The target is GSK3-beta interaction protein from Diptera.

Target sequence: MSSNLPHFDTASDSPEPLLEWQDEAAAIIKDVENHVKHIQISSKLQSSKTEIFLNLTTLEEATFCIRISTEGFQIVGQLYDTIGSNDNTAVTYETPYALLNSVSERYVQSFGNGLTAALEKLISNE

Starting binder sequence: NKKERRRRIIFKAMKYVKEFYKEAIKKVDELIKNAKSEKEKREFKRARGMLVQKELIALLSLEKML

Folding the sequences together gives this model.
């Protein structure tokens, strides 16, 4: 637990705002990639100074397109590289982790497996 | 009995998780306050988000074990 706290990016010299969003997306991908089936920056939706897009496949095999911006994290579509006509655009997550919590029970289980496995051992007198 | 011991262990673990992450977040909040650049501040805020995530998932996982 303490070896994973806190997470600090060693690259401190990002020179451009657009590169900063790519760095932010890359850091998020590293944080969660072992708890999803696939996550990657969209190569088809153009990033800007204000936003970047991720394609996500959860362990449940559900797909999402996610927008990252200064407003937070939003699901903008249910397919890769697609901004859909989703009426539920009001949901903005403060973190990518809160977004994943809401759409993927297996993400939550995968992320928590080490702690619960250790405690189950203790409870059963292992 | 084993059911009571199980619940007691789980509640104790939940208490320690809450206290551990409260202190860790306090330290990260100090790093955010003292950050030297907007990039560094953003990196610390992301780390704070991960601590919040780890606490939330740990507590949810422990609650499911009850």
């Amino acid at each position: 637990m303490s070896s994973n706290l806190p997470h600090f990016d060693t690259a401190s010299d990002s020179p451009e705002p657009l590169l900063e969003w790519q760095d932010e997306a890359a850091a998020i991908i590293k944080d969660v990639e072992n708890h999803v089936k696939h996550i990657q920056i969209s190569s088809k939706l153009q990033s800007s100074k204000t936003e970047i897009f991720l394609n996500l496949t959860t362990l449940e095999e559900a797909t999402f397109c996610i927008r990252i911006s200064t407003e937070g994290f939003q699901i903008v579509g249910q397919l890769y590289d697609t901004i859909g006509s989703n009426d539920n655009t009001a949901v903005t997550y403060e973190t990518p982790y809160a977004l994943l919590n809401s759409v993927s029970e297996r993400y939550v289980q995968s992320f928590g497996n080490g702690l619960t496995a250790a405690l189950e051992k203790l409870i059963s007198n292992e | 009995n084993k059911k009571e011991r199980r619940r007691r262990i789980i509640f104790k673990a939940m208490k320690y998780v809450k206290e551990f992450y409260k202190e860790a977040i306090k330290k990260v909040d100090e790093l955010i306050k003292n950050a030297k650049s907007e990039k560094e501040k953003r990196e610390f805020k992301r780390a704070r988000g991960m601590l919040v995530q780890k606490e939330l998932i740990a507590l949810l996982s422990l609650e499911k074990m009850l």

All structures and effects on binding described here come from computation rather than measurement.

## Variant 1: R42K+Q53L+I57Y

Three mutations in the binder's second helix, R42K+Q53L+I57Y, together lower the predicted affinity. They exchange one positive side chain for another, replace a polar amide with a hydrocarbon, and introduce a bulky aromatic ring. Neither this variant nor the starting binder can be placed reliably on the target, so contacts offer no explanation. The starting binder remains the parent sequence, the best design so far and the basis for further mutations.

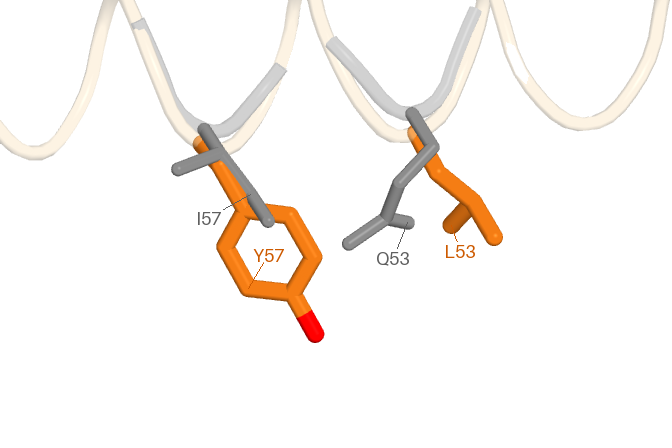
Q53L and I57Y, with the old binder laid onto the new pose, have old side chains in gray and new ones in orange, while target residues, blue in close-ups, are too distant to be drawn. Throughout, dashed lines are the polar contacts of just the one model drawn; the description keeps to bonds found in a majority of the models.

## Variant 2: R42N

The predicted effect of R42N is negative. Asparagine is shorter than arginine and uncharged, so this second-helix position loses both reach and the ability to form a salt bridge. With no dependable model of either complex, it is unclear whether those losses are the cause. The parent sequence keeps R42.

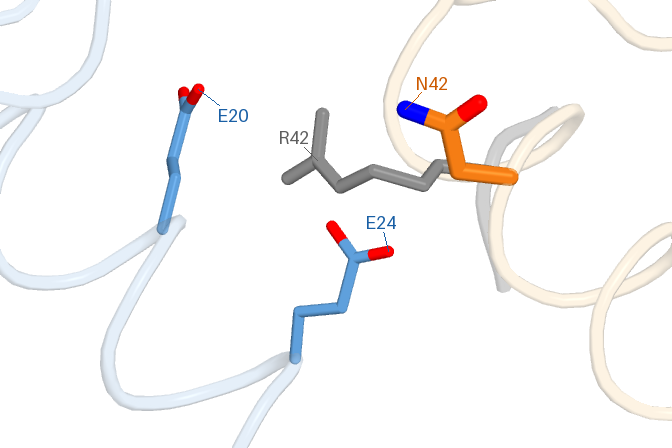
Binder mutation R42N is shown with target residues E20 and E24.

## Variant 3: I57L

With I57L, also in the second helix, predicted affinity is lower. Leucine matches isoleucine in size and hydrophobic character but branches one carbon farther from the backbone. Shape may therefore matter here, although the binding geometry is too uncertain to show how. The mutation is dropped.

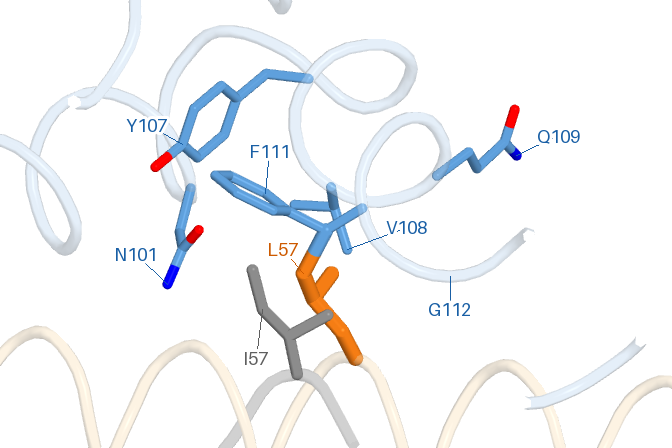
Binder mutation I57L appears among target residues N101, Y107, V108, Q109, F111 and G112.

## Variant 4: K39R

K39R, in the second helix, gives higher predicted affinity. The binder now has a well-defined position on the target, with its R39 lying against target E20 and forming a salt bridge to target D23. Both lysine and arginine are positive, but arginine's broad guanidinium group offers more ways to hydrogen-bond with carboxylates, which may suit this acidic stretch of target helix. The variant becomes the parent sequence.

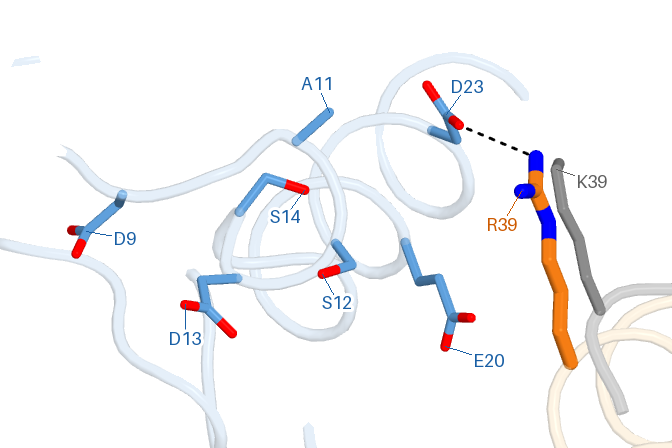
Binder mutation K39R is drawn with nearby target residues, including D13, E20 and D23.

## Variant 5: R46Y

Predicted affinity falls with R46Y. In the parent sequence, this second-helix arginine forms salt bridges with target E24 and D31 and rests against target A27. Tyrosine offers a ring for packing but no positive charge, and the variant has no reliable bound arrangement. Loss of the charge pairing is a likely cause, and R46 stays.

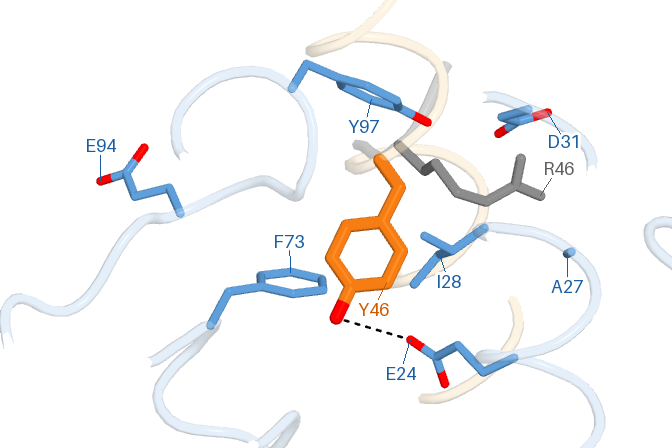
Binder mutation R46Y is seen with target residues including E24, A27, D31 and Y97.

## Variant 6: R42W+L62V+M65I

The combination R42W+L62V+M65I has a strongly negative predicted effect. All three positions lie on the second helix and touch the target in the parent sequence. Binder R42 pairs with target E20 and lies against W21, binder L62 meets target L119, and binder M65 meets target T116, L119 and E120.

The variant cannot be positioned with confidence. Tryptophan removes a charge, while valine and isoleucine have less reach than the residues they replace and are less favorable in helices. Any of these could contribute, and none is kept.

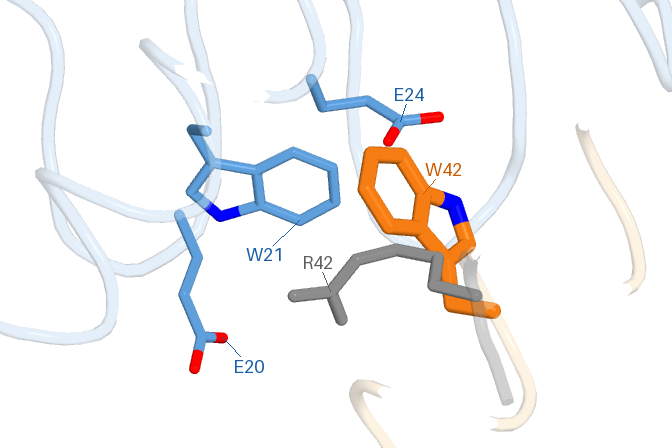
R42W is shown beside target E20, W21 and E24, with the variant laid onto the earlier design's pose.

## Variant 7: M50L

M50L lowers the predicted affinity. From the middle of the second helix, the binder's methionine contacts target D31 and the aromatic residues Y97 and F111. With leucine, the placement of the binder becomes uncertain. A flexible, unbranched chain may fit against these rings better than a shorter, branched one of similar hydrophobicity. M50 is retained.

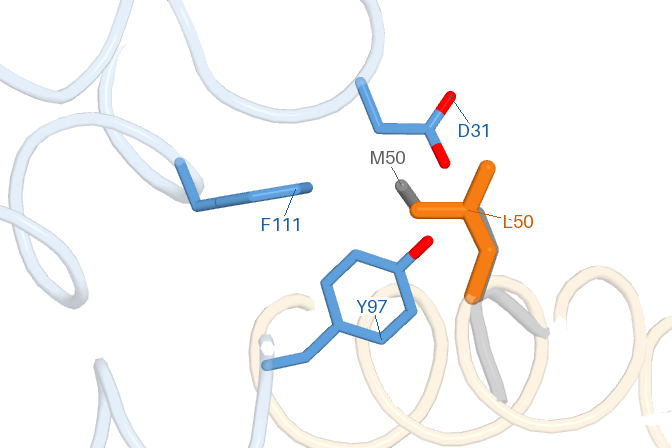
Binder mutation M50L is shown with target D31, Y97 and F111.

## Variant 8: A13L

In the first helix, A13L has a positive predicted effect. Alanine makes no consistent contact with the target, whereas leucine reaches target L122 and I123. The larger side chain probably buries hydrophobic surface that a methyl group leaves exposed. The gain comes even though binder R39 loses its packing against target E20. A13L joins K39R in the parent sequence.

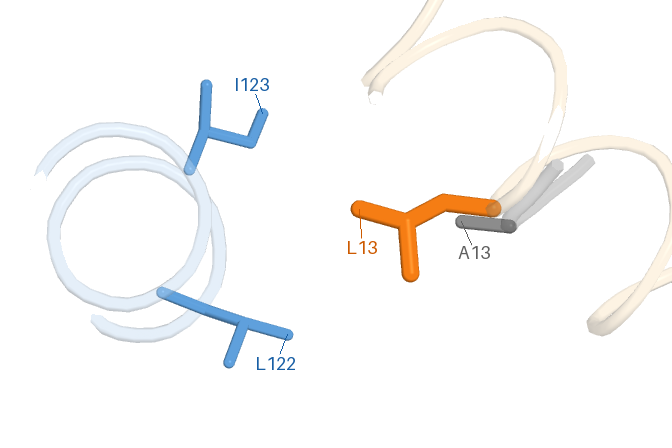
Binder mutation A13L appears next to target L122 and I123.

## Variant 9: R46Y with L13 present

When R46Y is made in the updated parent sequence, predicted affinity is much lower. Here binder R46 forms a salt bridge with target E24 and contacts A27, and its replacement again leaves the complex poorly defined. The same direction of change in two backgrounds supports the inference that a positive side chain suits this site. The mutation is discarded.

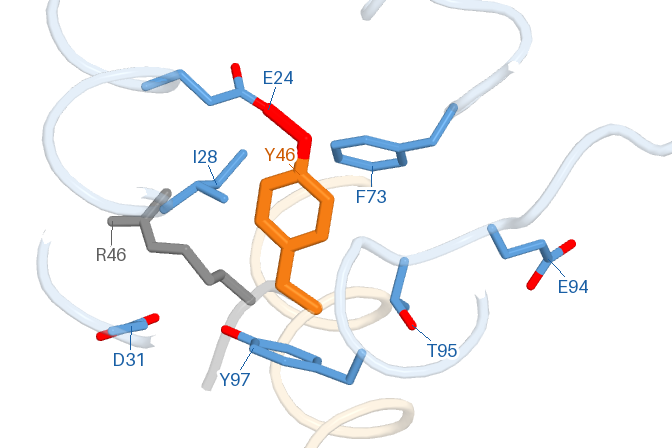
Binder mutation R46Y is drawn with target residues including E24, I28, D31 and Y97.

## Variant 10: K45R

K45R leaves predicted affinity essentially unchanged. Although position 45 adjoins R46 in the binder's second helix, neither lysine nor arginine there makes a lasting contact with the target. The exchange that helps at position 39 thus seems to offer little where the side chain has no partner. The parent sequence keeps K45.

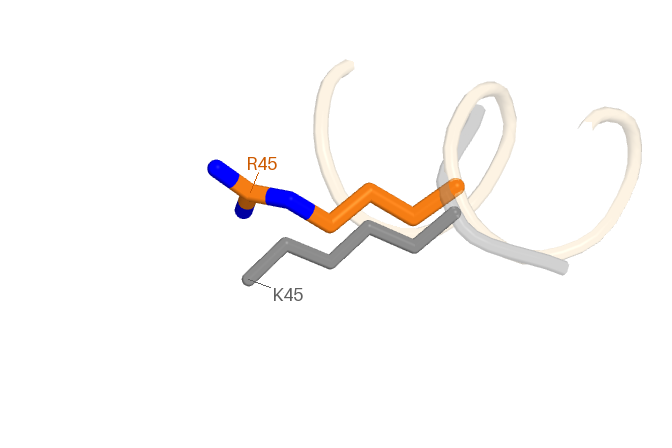
Binder mutation K45R is shown with no target residue near enough to draw.

## Variant 11: R39K

The reversion R39K has a roughly neutral predicted effect. In the current parent sequence, R39 only grazes target D13 and E20, and lysine similarly brushes target E20 and D23. Compared with variant 4, this suggests that the value of a residue depends on its background: with L13 present, the binder may rely less on position 39. R39 remains in place.

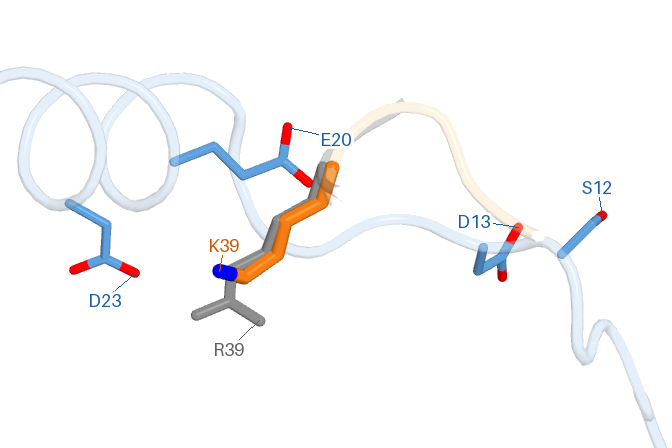
Binder mutation R39K is seen with target S12, D13, E20 and D23.

## Variant 12: G49Y+Q53Y+K54F

Predicted affinity drops sharply with G49Y+Q53Y+K54F. In the parent sequence, G49 lightly touches target T95 and Y97. Binder Q53 lies against target Y97 and F111 and hydrogen-bonds to N101, while binder K54 also contacts target F111.

No reliable complex emerges for the variant. Three aromatic rings may overcrowd this closely fitted part of the second helix, and the glutamine amide is lost as well. The individual effects cannot be separated, and all three mutations are set aside.

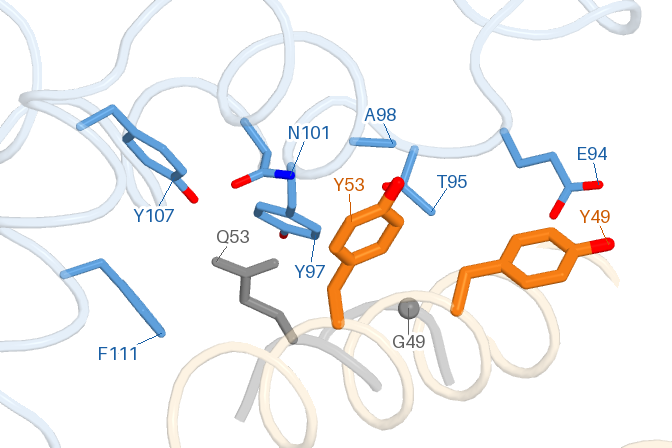
Binder mutations Q53Y and G49Y appear with target residues including T95, Y97, N101 and F111.

## Variant 13: Q53E

On its own, Q53E gives much lower predicted affinity. Glutamate has nearly the shape of glutamine, but it is charged and its side chain cannot donate a hydrogen bond. It may pair less well with target N101, and burying a carboxylate against target Y97 and F111 is likely to be costly. This reasoning rests on the old contacts, since the variant's placement is uncertain. Q53 is kept.

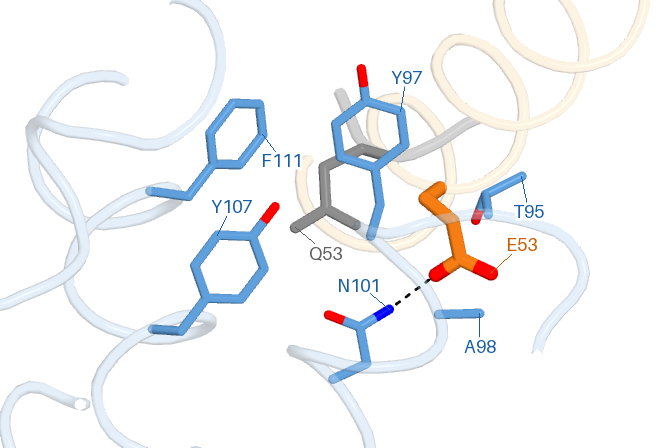
Binder mutation Q53E is shown among target T95, Y97, A98, N101, Y107 and F111.

## Variant 14: I9L+R46Y+E63K

For I9L+R46Y+E63K, the predicted effect is large and negative. In the parent sequence, first-helix I9 contacts target I123 and E126, binder R46 pairs with target E24, and second-helix E63 has no regular target partner. The variant lacks a well-defined binding mode. Because R46Y alone causes a large drop in this background, the result says little about the other two mutations. None is carried forward.

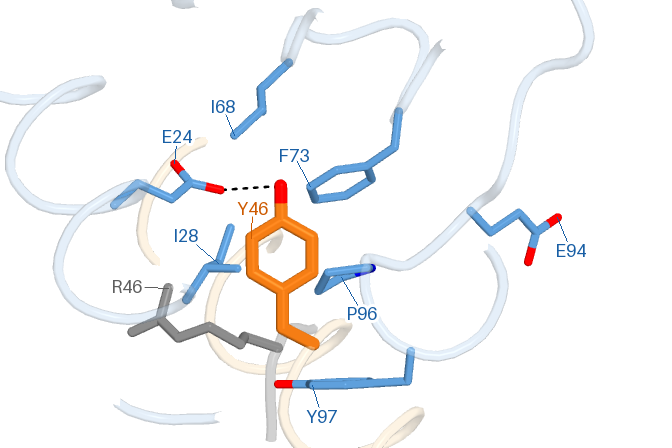
Binder mutation R46Y is drawn with target residues including E24, I28, F73 and Y97.

## Variant 15: I57A

Predicted affinity is far lower with I57A. The binder's isoleucine sits against target V108, whereas alanine only skims target F111, G112 and L115. Other contacts shift: binder R39 gains packing with target E20, binder Q53 with target Y107, and binder R46 trades target A27 for Y97. These gains apparently cannot make up for the missing hydrophobic bulk, so I57 stays.

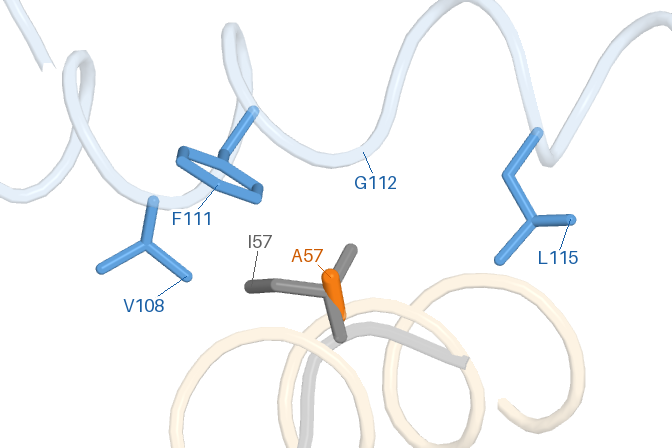
Binder mutation I57A is seen with target V108, F111, G112 and L115.

## Variant 16: I9Q+R39A+L62R

Together, I9Q+R39A+L62R greatly lower the predicted affinity. Glutamine replaces a hydrophobic binder residue that contacts target I123 and E126, and arginine replaces one that contacts target L119. R39A removes a side chain with only glancing contacts to target D13 and E20. Polar groups facing a hydrophobic surface are a plausible cause, but the complex is not reliably modelled and no mutation is isolated. The parent sequence is unchanged.

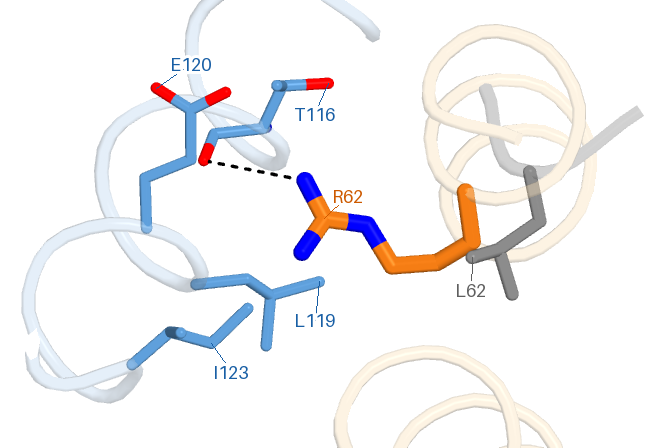
Binder mutation L62R appears with target T116, L119, E120 and I123.

## Variant 17: K18I+L51G+S61I

With K18I+L51G+S61I, predicted affinity is much higher. Binder positions 18, in the first helix, and 51, in the second, have no persistent target contact before or after mutation. At second-helix position 61, serine's hydrogen bond to target T116 gives way to isoleucine packing against target G112. Glycine has no side chain, so it leaves room on a helix surface that a bulky hydrophobic residue can fill.

The first helix also engages differently. Binder L13 and V17 gain contact with target L119, and binder M14 with target L115. Meanwhile, binder I9, L62 and M65 lose their packing against target E126, L119 and T116, respectively. This suggests that the helices settle differently on the target, a shift to which positions 18 and 51 could contribute indirectly. The credit belongs to the combination, and all three mutations are kept.

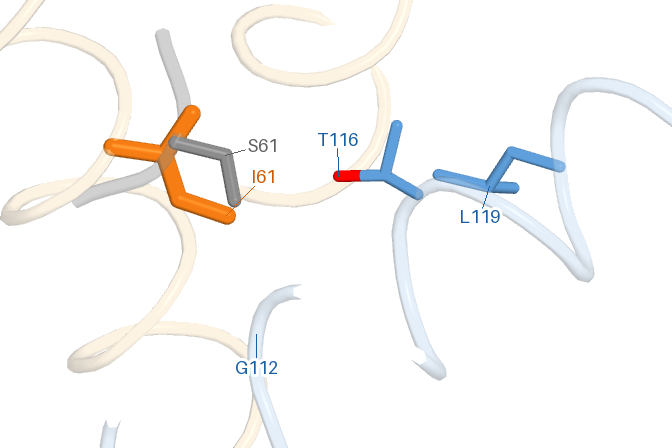
Binder mutation S61I is shown with target G112, T116 and L119.

## The resulting design

The best design overall is variant 17, which carries A13L+K18I+K39R+L51G+S61I and has much higher predicted affinity than the starting binder.

Final binder sequence: NKKERRRRIIFKLMKYVIEFYKEAIKKVDELIKNAKSEREKREFKRARGMGVQKELIALLILEKML

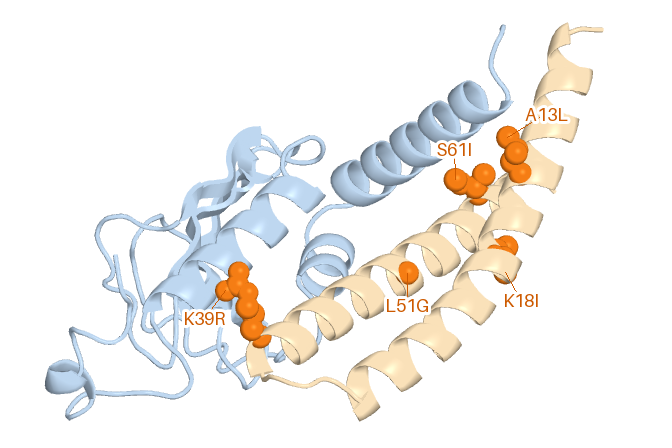
The whole final complex has the target in pale blue and the binder in pale orange, with side chains that differ from the start as orange spheres.

The predictions favor a binder that matches three regions of this target, all engaged in the confidently modelled final complex. The first is an acidic helix, which suits long, positive side chains. Binder R39, R42 and R46 form salt bridges with target D23, E20 and E24, respectively. Arginine is consistently preferred to tyrosine at position 46, whereas position 39 tolerates lysine once L13 is present.

The second region surrounds target Y97 and F111, where shape and polarity both appear to matter. The favored binder residues are a flexible methionine at 50, a neutral glutamine at 53 that hydrogen-bonds to target N101, and isoleucine at 57 in preference to leucine or alanine. Binder K54 adds packing against target F111.

The third is the largely hydrophobic helix face from target G112 to I123. It is covered by nonpolar binder residues I10, L13, M14, V17 and I61, with a salt bridge from binder R6 to target E120 alongside. Of these, only L13 has its benefit shown by a single mutation.

The predictions argue against removing the positive charge at binder position 42 or 46, placing a negative charge at 53, or shrinking the side chain at 57. Less directly, the combined mutations caution against crowding positions 49, 53 and 54 with aromatic rings, or turning polar side chains toward the target's hydrophobic face.